# Side-chain replacements in a minibinder against a Tyr recombinase domain-containing protein

The target was a Tyr recombinase domain-containing protein from Pseudomonadaceae.

Target sequence: MMPDDLNRFLAEIRSRTTDAEYLVAWLVCRMGMTATAALKLNLDCVEIHENGHIVIKPARAWLSVPKSIERILLEVLSEIKPDWAETPPKERSLIKLFAKHIPAQPYFIDKAFQGKTRILRNSAIFSAMMRGNLDRVTLHHAMGVSMPHLVQLEKLLSADIHCRLDPEFIKKRNKHILGTADD

Starting binder sequence: GYPIDETKDITNKEYFELKEYYGEENVFIFVEEDKKGDWVYRFVLEDLDTGKLIQYFLTVPKN

This is the structural model for those sequences.
Amino acid sequence: MMPDDLNRFLAEIRSRTTDAEYLVAWLVCRMGMTATAALKLNLDCVEIHENGHIVIKPARAWLSVPKSIERILLEVLSEIKPDWAETPPKERSLIKLFAKHIPAQPYFIDKAFQGKTRILRNSAIFSAMMRGNLDRVTLHHAMGVSMPHLVQLEKLLSADIHCRLDPEFIKKRNKHILGTADD
Amino acid sequence: GYPIDETKDITNKEYFELKEYYGEENVFIFVEEDKKGDWVYRFVLEDLDTGKLIQYFLTVPKN
Repeated sequence: MMPDDLNRFLAEIRSRTTDAEYLVAWLVCRMGMTATAALKLNLDCVEIHENGHIVIKPARAWLSVPKSIERILLEVLSEIKPDWAETPPKERSLIKLFAKHIPAQPYFIDKAFQGKTRILRNSAIFSAMMRGNLDRVTLHHAMGVSMPHLVQLEKLLSADIHCRLDPEFIKKRNKHILGTADD
Repeated sequence: GYPIDETKDITNKEYFELKEYYGEENVFIFVEEDKKGDWVYRFVLEDLDTGKLIQYFLTVPKN
């Protein structure tokens, strides 16, 4: 699934999800997280820098938070702890980001994804490899994706950087993701 | 990833211009603290005219 298809999917589910549910879907679709891993995040995974940018740490690396999700992220944080930004990271590390928002509804996330959670997550990882030029070591370290999974996904890319903008290459790659990815 | 063809230090203005041109959702930006304590934003984009991979660095001084 290409980045535009991920954006279309996220737009489709926006009306069917709460802010917290949408944020979990965004973490899966854009950061390559499992839903389980996203639901385990603590409030210390988010920081506001002096330049006004918001950063998130899904695993071991800080990533910039785009403006398109920034308001939703800040609203979810404030609902859990209104003074989170003034709270030391050590205290924030004891508070689940999604506590009371989604604690009893893992099936709700699966329903929102219409059973496509794995395909959507794989698409997010492919996007990071292609658009971000991220190797498997960086993805494993930064986003928490397993090395065997990354090796398999790398094999599915017809690995020439010049081909990644070719519509026919994209079509063939997407067929592998959606159809026969498990050779 | 593929080998980087070029490395560029950019200004804050260029940073926002690149994000607007490529679409913010298509840019994967790492944020690190350097040895001086300054924030460094690092990302790679393919030049759509040449196909070259360019790694960008934006350094944001702390004060």

Every structure and binding outcome described here was predicted by computation, and none was measured.

## Step 1: K19R

K19, in the binder's first helix, had no lasting contact with the target. Its replacement with arginine was predicted to be helpful, and this variant became the parent, the design on which later steps built. R19 hydrogen-bonded to the target's S64 and to the backbone of its V65. Arginine's longer reach and broad guanidinium group probably supplied bonds that lysine could not hold.

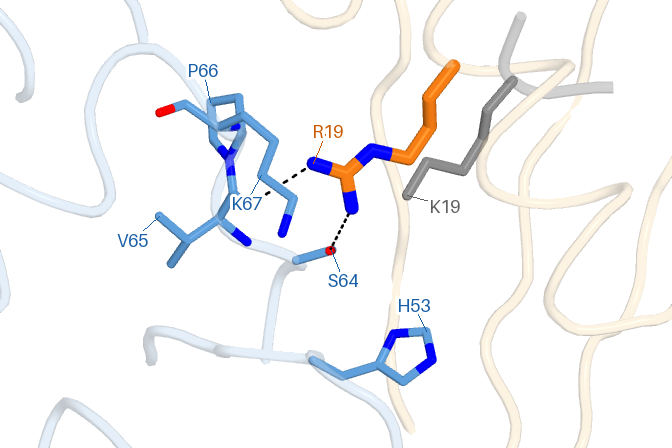
K19R, with the old side chain in gray, the new one in orange and target residues including S64 and V65 in blue. Only one of the repeated predictions is pictured each time, with dashes for its possible hydrogen bonds; the text follows the consensus of the predictions, so the two can differ.

## Step 2: V31W

Tryptophan replaced V31 of the binder's second strand, which lay against target V55 and W62 and paired its backbone with that of W62. The variant was a far poorer predicted binder and was dropped. It could not be placed reliably on the target, perhaps because the paired strands left no room for an indole ring.

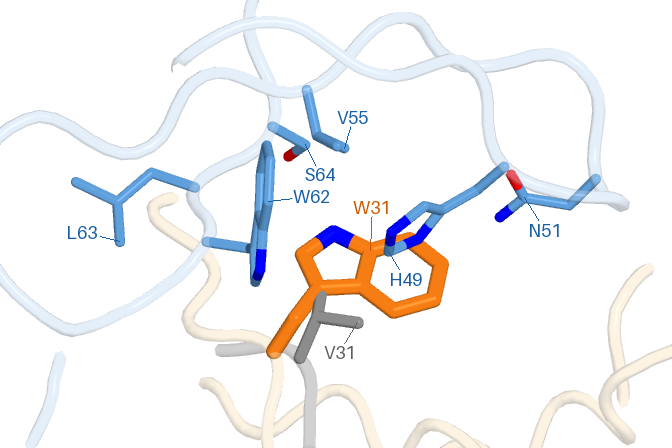
V31W beside target V55, W62 and S64.

## Step 3: E24A

The binder's loop residue E24 rested on target P66 and K67 and hydrogen-bonded to the K67 backbone. Shortening it to alanine was predicted to be very harmful, so the parent stayed. No trustworthy complex emerged. A methyl group cannot accept a hydrogen bond, and the glutamate may have been needed to tether this loop.

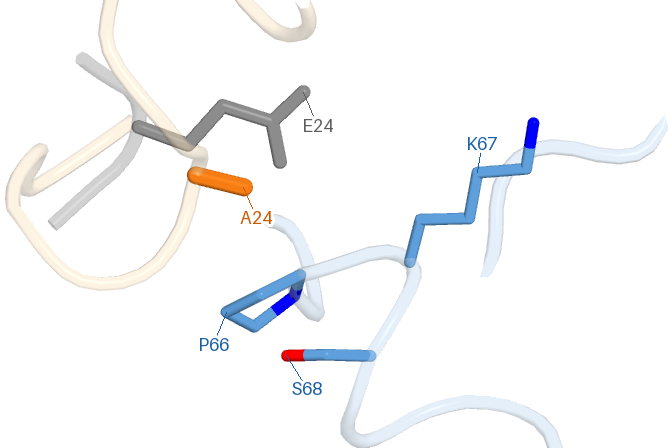
E24A with target P66, K67 and S68.

## Step 4: I29W

I29, in the binder's second strand, touched target S64 and shared a backbone hydrogen bond with it. Tryptophan here gave a much poorer predicted binder, which was set aside. Its position on the target was uncertain, but a large ring could plausibly have crowded the junction between the strands.

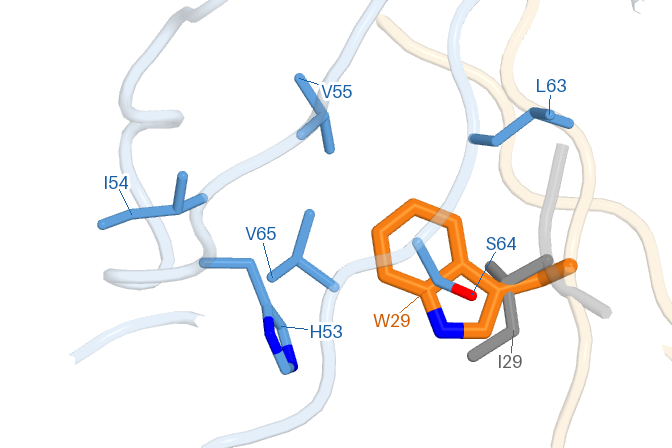
I29W near target H53, V55 and S64.

## Step 5: L53D

Aspartate replaced L53, which sat in the binder's fourth strand and only grazed target N133, R164 and R173. The replacement was predicted to be strongly harmful and was not kept. Despite the nearby arginines, no convincing binding arrangement formed. The faint original contacts did not explain this, although aspartate suits strands poorly and may have unsettled the binder's own fold.

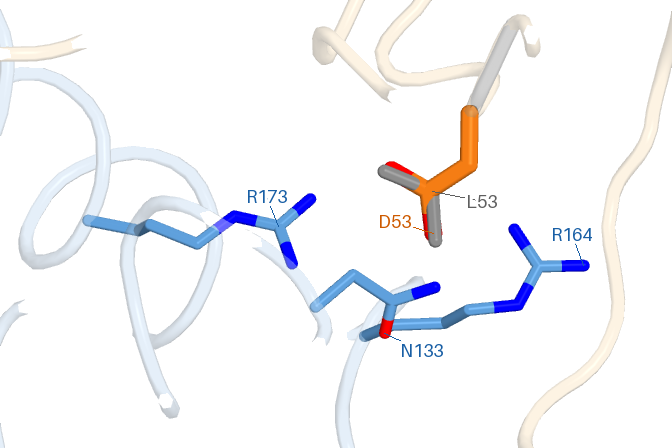
L53D laid onto the parent's pose, near target N133, R164 and R173.

## Step 6: F16Y

F16, in the binder's first helix, leaned on target H53 and K67. Tyrosine made a poorer predicted binder, and phenylalanine was retained. Y16 still touched H53 and added a hydrogen bond to it, but lost K67. The new bond may not have repaid the lost packing and the cost of stripping water from a hydroxyl.

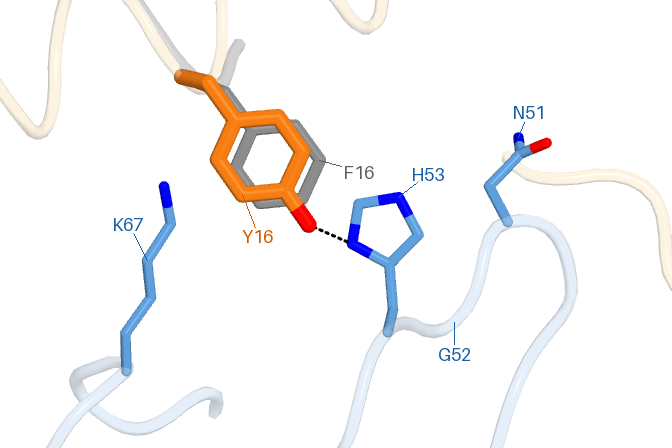
F16Y with target N51, H53 and K67.

## Step 7: Y2E

Glutamate replaced the binder's loop residue Y2. The tyrosine lay against target D160, I161 and R164 and hydrogen-bonded to the D160 and I161 backbones, while its own backbone bonded to target N133. This step was predicted to be harmful, leaving the parent unchanged. E2 kept only the bond to N133, suggesting that a negative charge near R164 was no substitute for the ring and its hydroxyl.

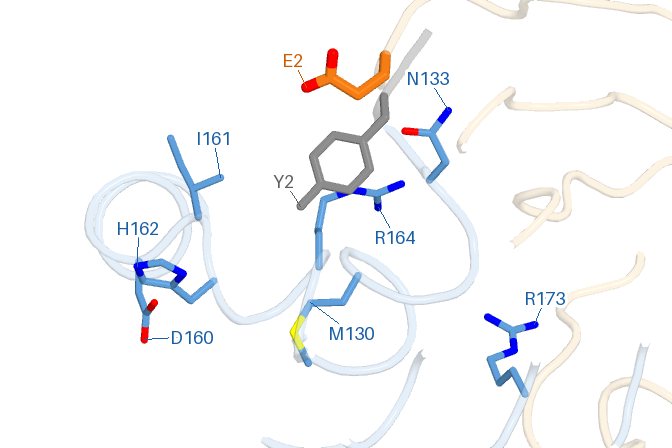
Y2E among target N133, D160, I161 and R164.

## Step 8: Y41F

Y41, in the binder's third strand, hydrogen-bonded to target H49 and nestled against target H53, V55 and S64. The phenylalanine variant was a poorer predicted binder and was discarded. F41 preserved the packing but lost the bond to H49, which pointed to a useful role for the hydroxyl.

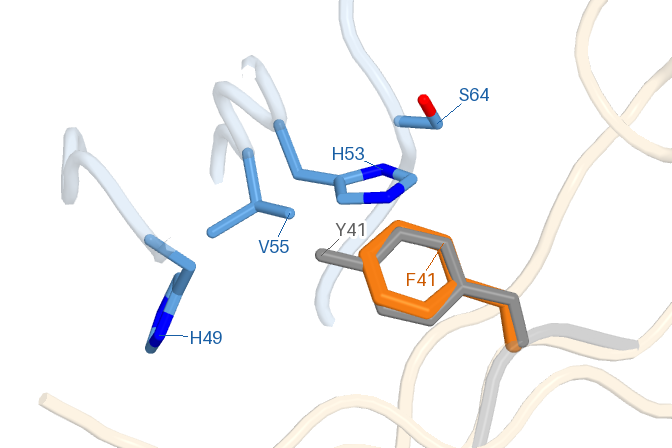
Y41F beside target H49, H53, V55 and S64.

## Step 9: F28L

From a binder loop, F28 reached a largely nonpolar target patch formed by A128, G132, L134 and M143. Leucine was predicted to be harmful here, so F28 remained. L28 gave up that patch and touched target L63 instead. The smaller side chain probably could not span the surface that the ring had covered.

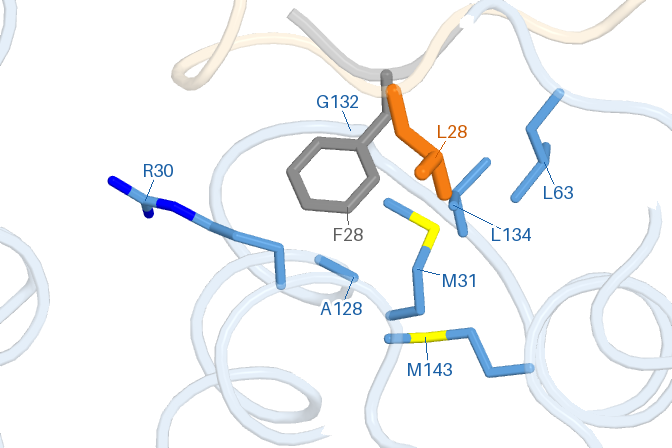
F28L with target L63, A128, G132, L134 and M143.

## Step 10: V60N

Asparagine replaced V60, which sat in the binder's fourth strand against target E50 and H53. The result was a far poorer predicted binder and was not carried forward. N60 made no stable target contact, and the binder's N12 and Y15 also lost contacts with H53. Valine's nonpolar, strand-favoring side chain may have supported this whole corner of the interface.

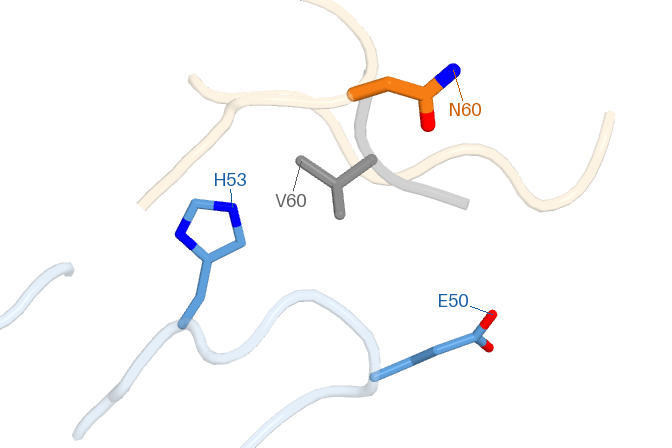
V60N next to target E50 and H53.

## Step 11: F30I

F30, in the binder's second strand, contacted target A61, L63, L134, T138 and A142. Isoleucine gave a better predicted binder and joined R19 in the new parent. I30 touched only L134, while binder W39 gained a hydrogen bond to target H49. The reduced packing did not explain the gain. Possibly a compact, β-branched residue let the strand sit more comfortably.

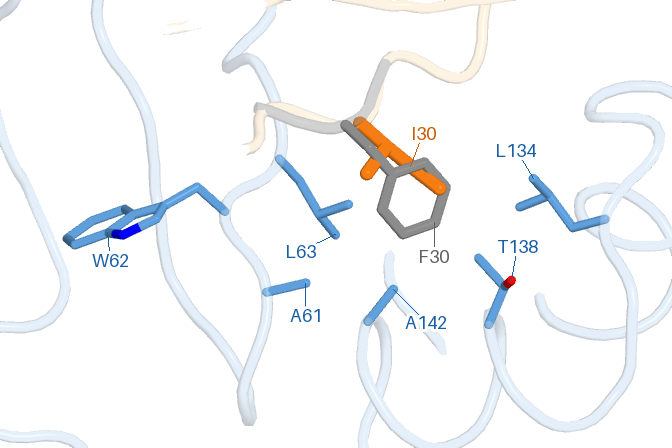
F30I among target A61, L63, L134, T138 and A142.

## Step 12: I29T

Threonine replaced the binder's strand residue I29, which still lay against target S64 and paired with its backbone. This replacement was predicted to be helpful and entered the parent. T29 kept the backbone bond without the packing. Along the binder's helix, Y15 switched its hydrogen bond from target S64 to H53, N12 switched from target H53 to N51, and R19 lost its bond to target V65. A smaller residue that still favored a strand may have given the helix room to settle.

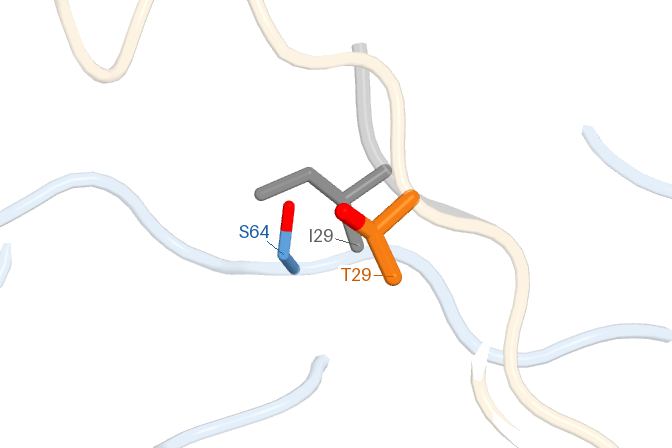
I29T beside target S64.

## Step 13: E46D

E46, in the binder's third strand, had formed a salt bridge with target R164 in the starting design but had no persistent partner in the parent. Aspartate was predicted to be harmless, with no clear benefit, and the parent stood. D46 merely brushed target R173, so either acid probably contributed little.

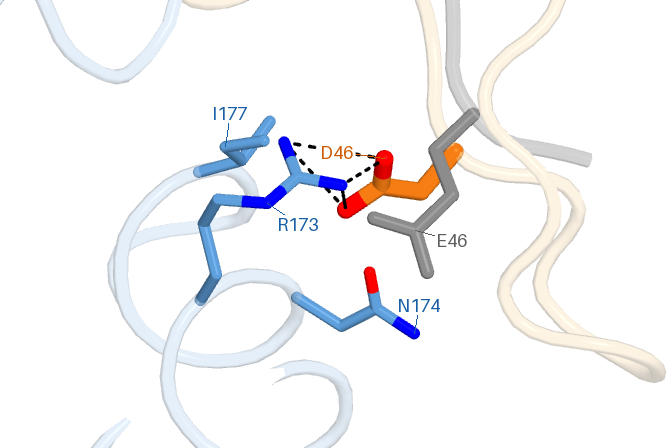
E46D near target R173, N174 and I177.

## Step 14: N63S

Serine replaced N63, the binder's last residue, which made only glancing contact with target E50. Predicted binding was about the same, and the replacement was not adopted. S63 touched E50 just as lightly, consistent with a loosely held chain end.

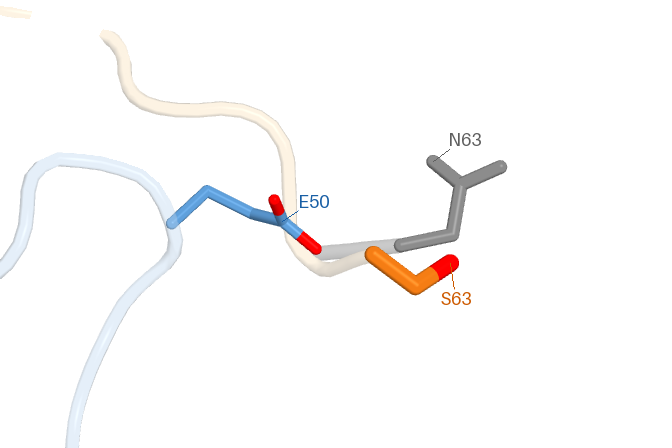
N63S beside target E50.

## Step 15: T29F

The binder's T29 met the target through its backbone bond to S64. Phenylalanine at this strand position was predicted to be very harmful, and threonine stayed. F29 kept the pairing and added packing against target H53, V55 and S64, but binder Y15, F16 and R19 all lost their packing against H53. The ring appeared to displace the helix, which fitted the earlier result with tryptophan: added bulk here could cost more than it gained.

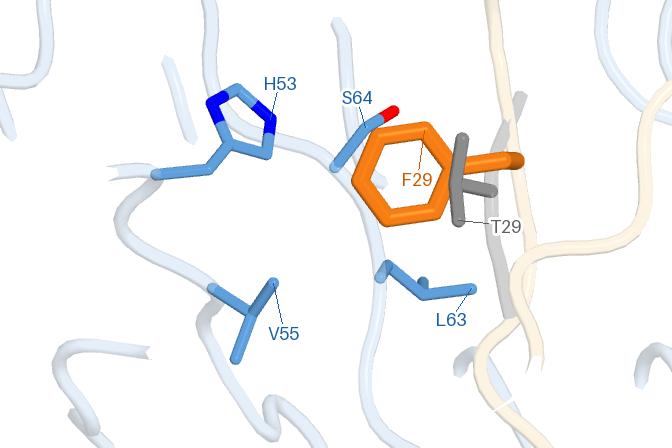
T29F with target H53, V55, L63 and S64.

## The resulting design

The best design came from step 12 and carried K19R, I29T and F30I. It was a far better predicted binder than the start, with a confidently modelled interface.

Final binder sequence: GYPIDETKDITNKEYFELREYYGEENVFTIVEEDKKGDWVYRFVLEDLDTGKLIQYFLTVPKN

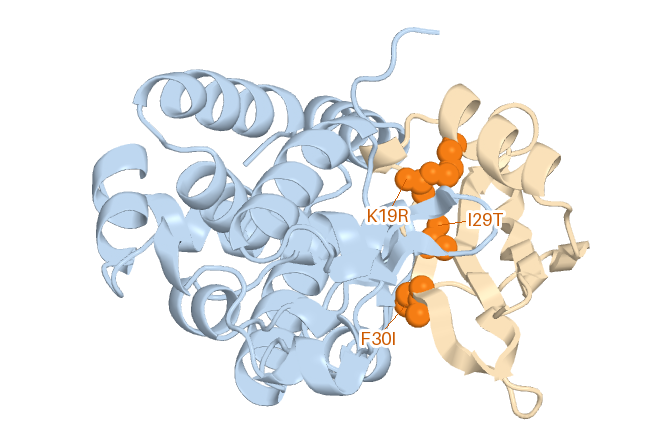
The final complex, with the target in pale blue, the binder in pale orange and the side chains from K19R, I29T and F30I as orange spheres.

## What the predictions favored

The predictions favored a binder strand paired with target W62 and S64 and lined with compact, β-branched side chains: T29, I30 and V31. Aromatic residues fared worse at each of these positions, even when they touched more of the target.

Around target H49, H53 and S64, the preferred binder residues were arginine at 19 for its hydrogen bonding, phenylalanine at 16, tyrosine with its hydroxyl at 41 and nonpolar valine at 60. In the binder's loops, the predictions favored glutamate at 24 against the target's K67 backbone, an aromatic ring at 28 against target A128 and G132, and tyrosine over glutamate at 2, although only its backbone bond persisted in the final model.

Binder positions 46 and 63 tolerated conservative replacements. The changes most strongly disfavored were added bulk at 29 or 31, loss of the glutamate at 24, and short polar or charged residues in place of L53 and V60.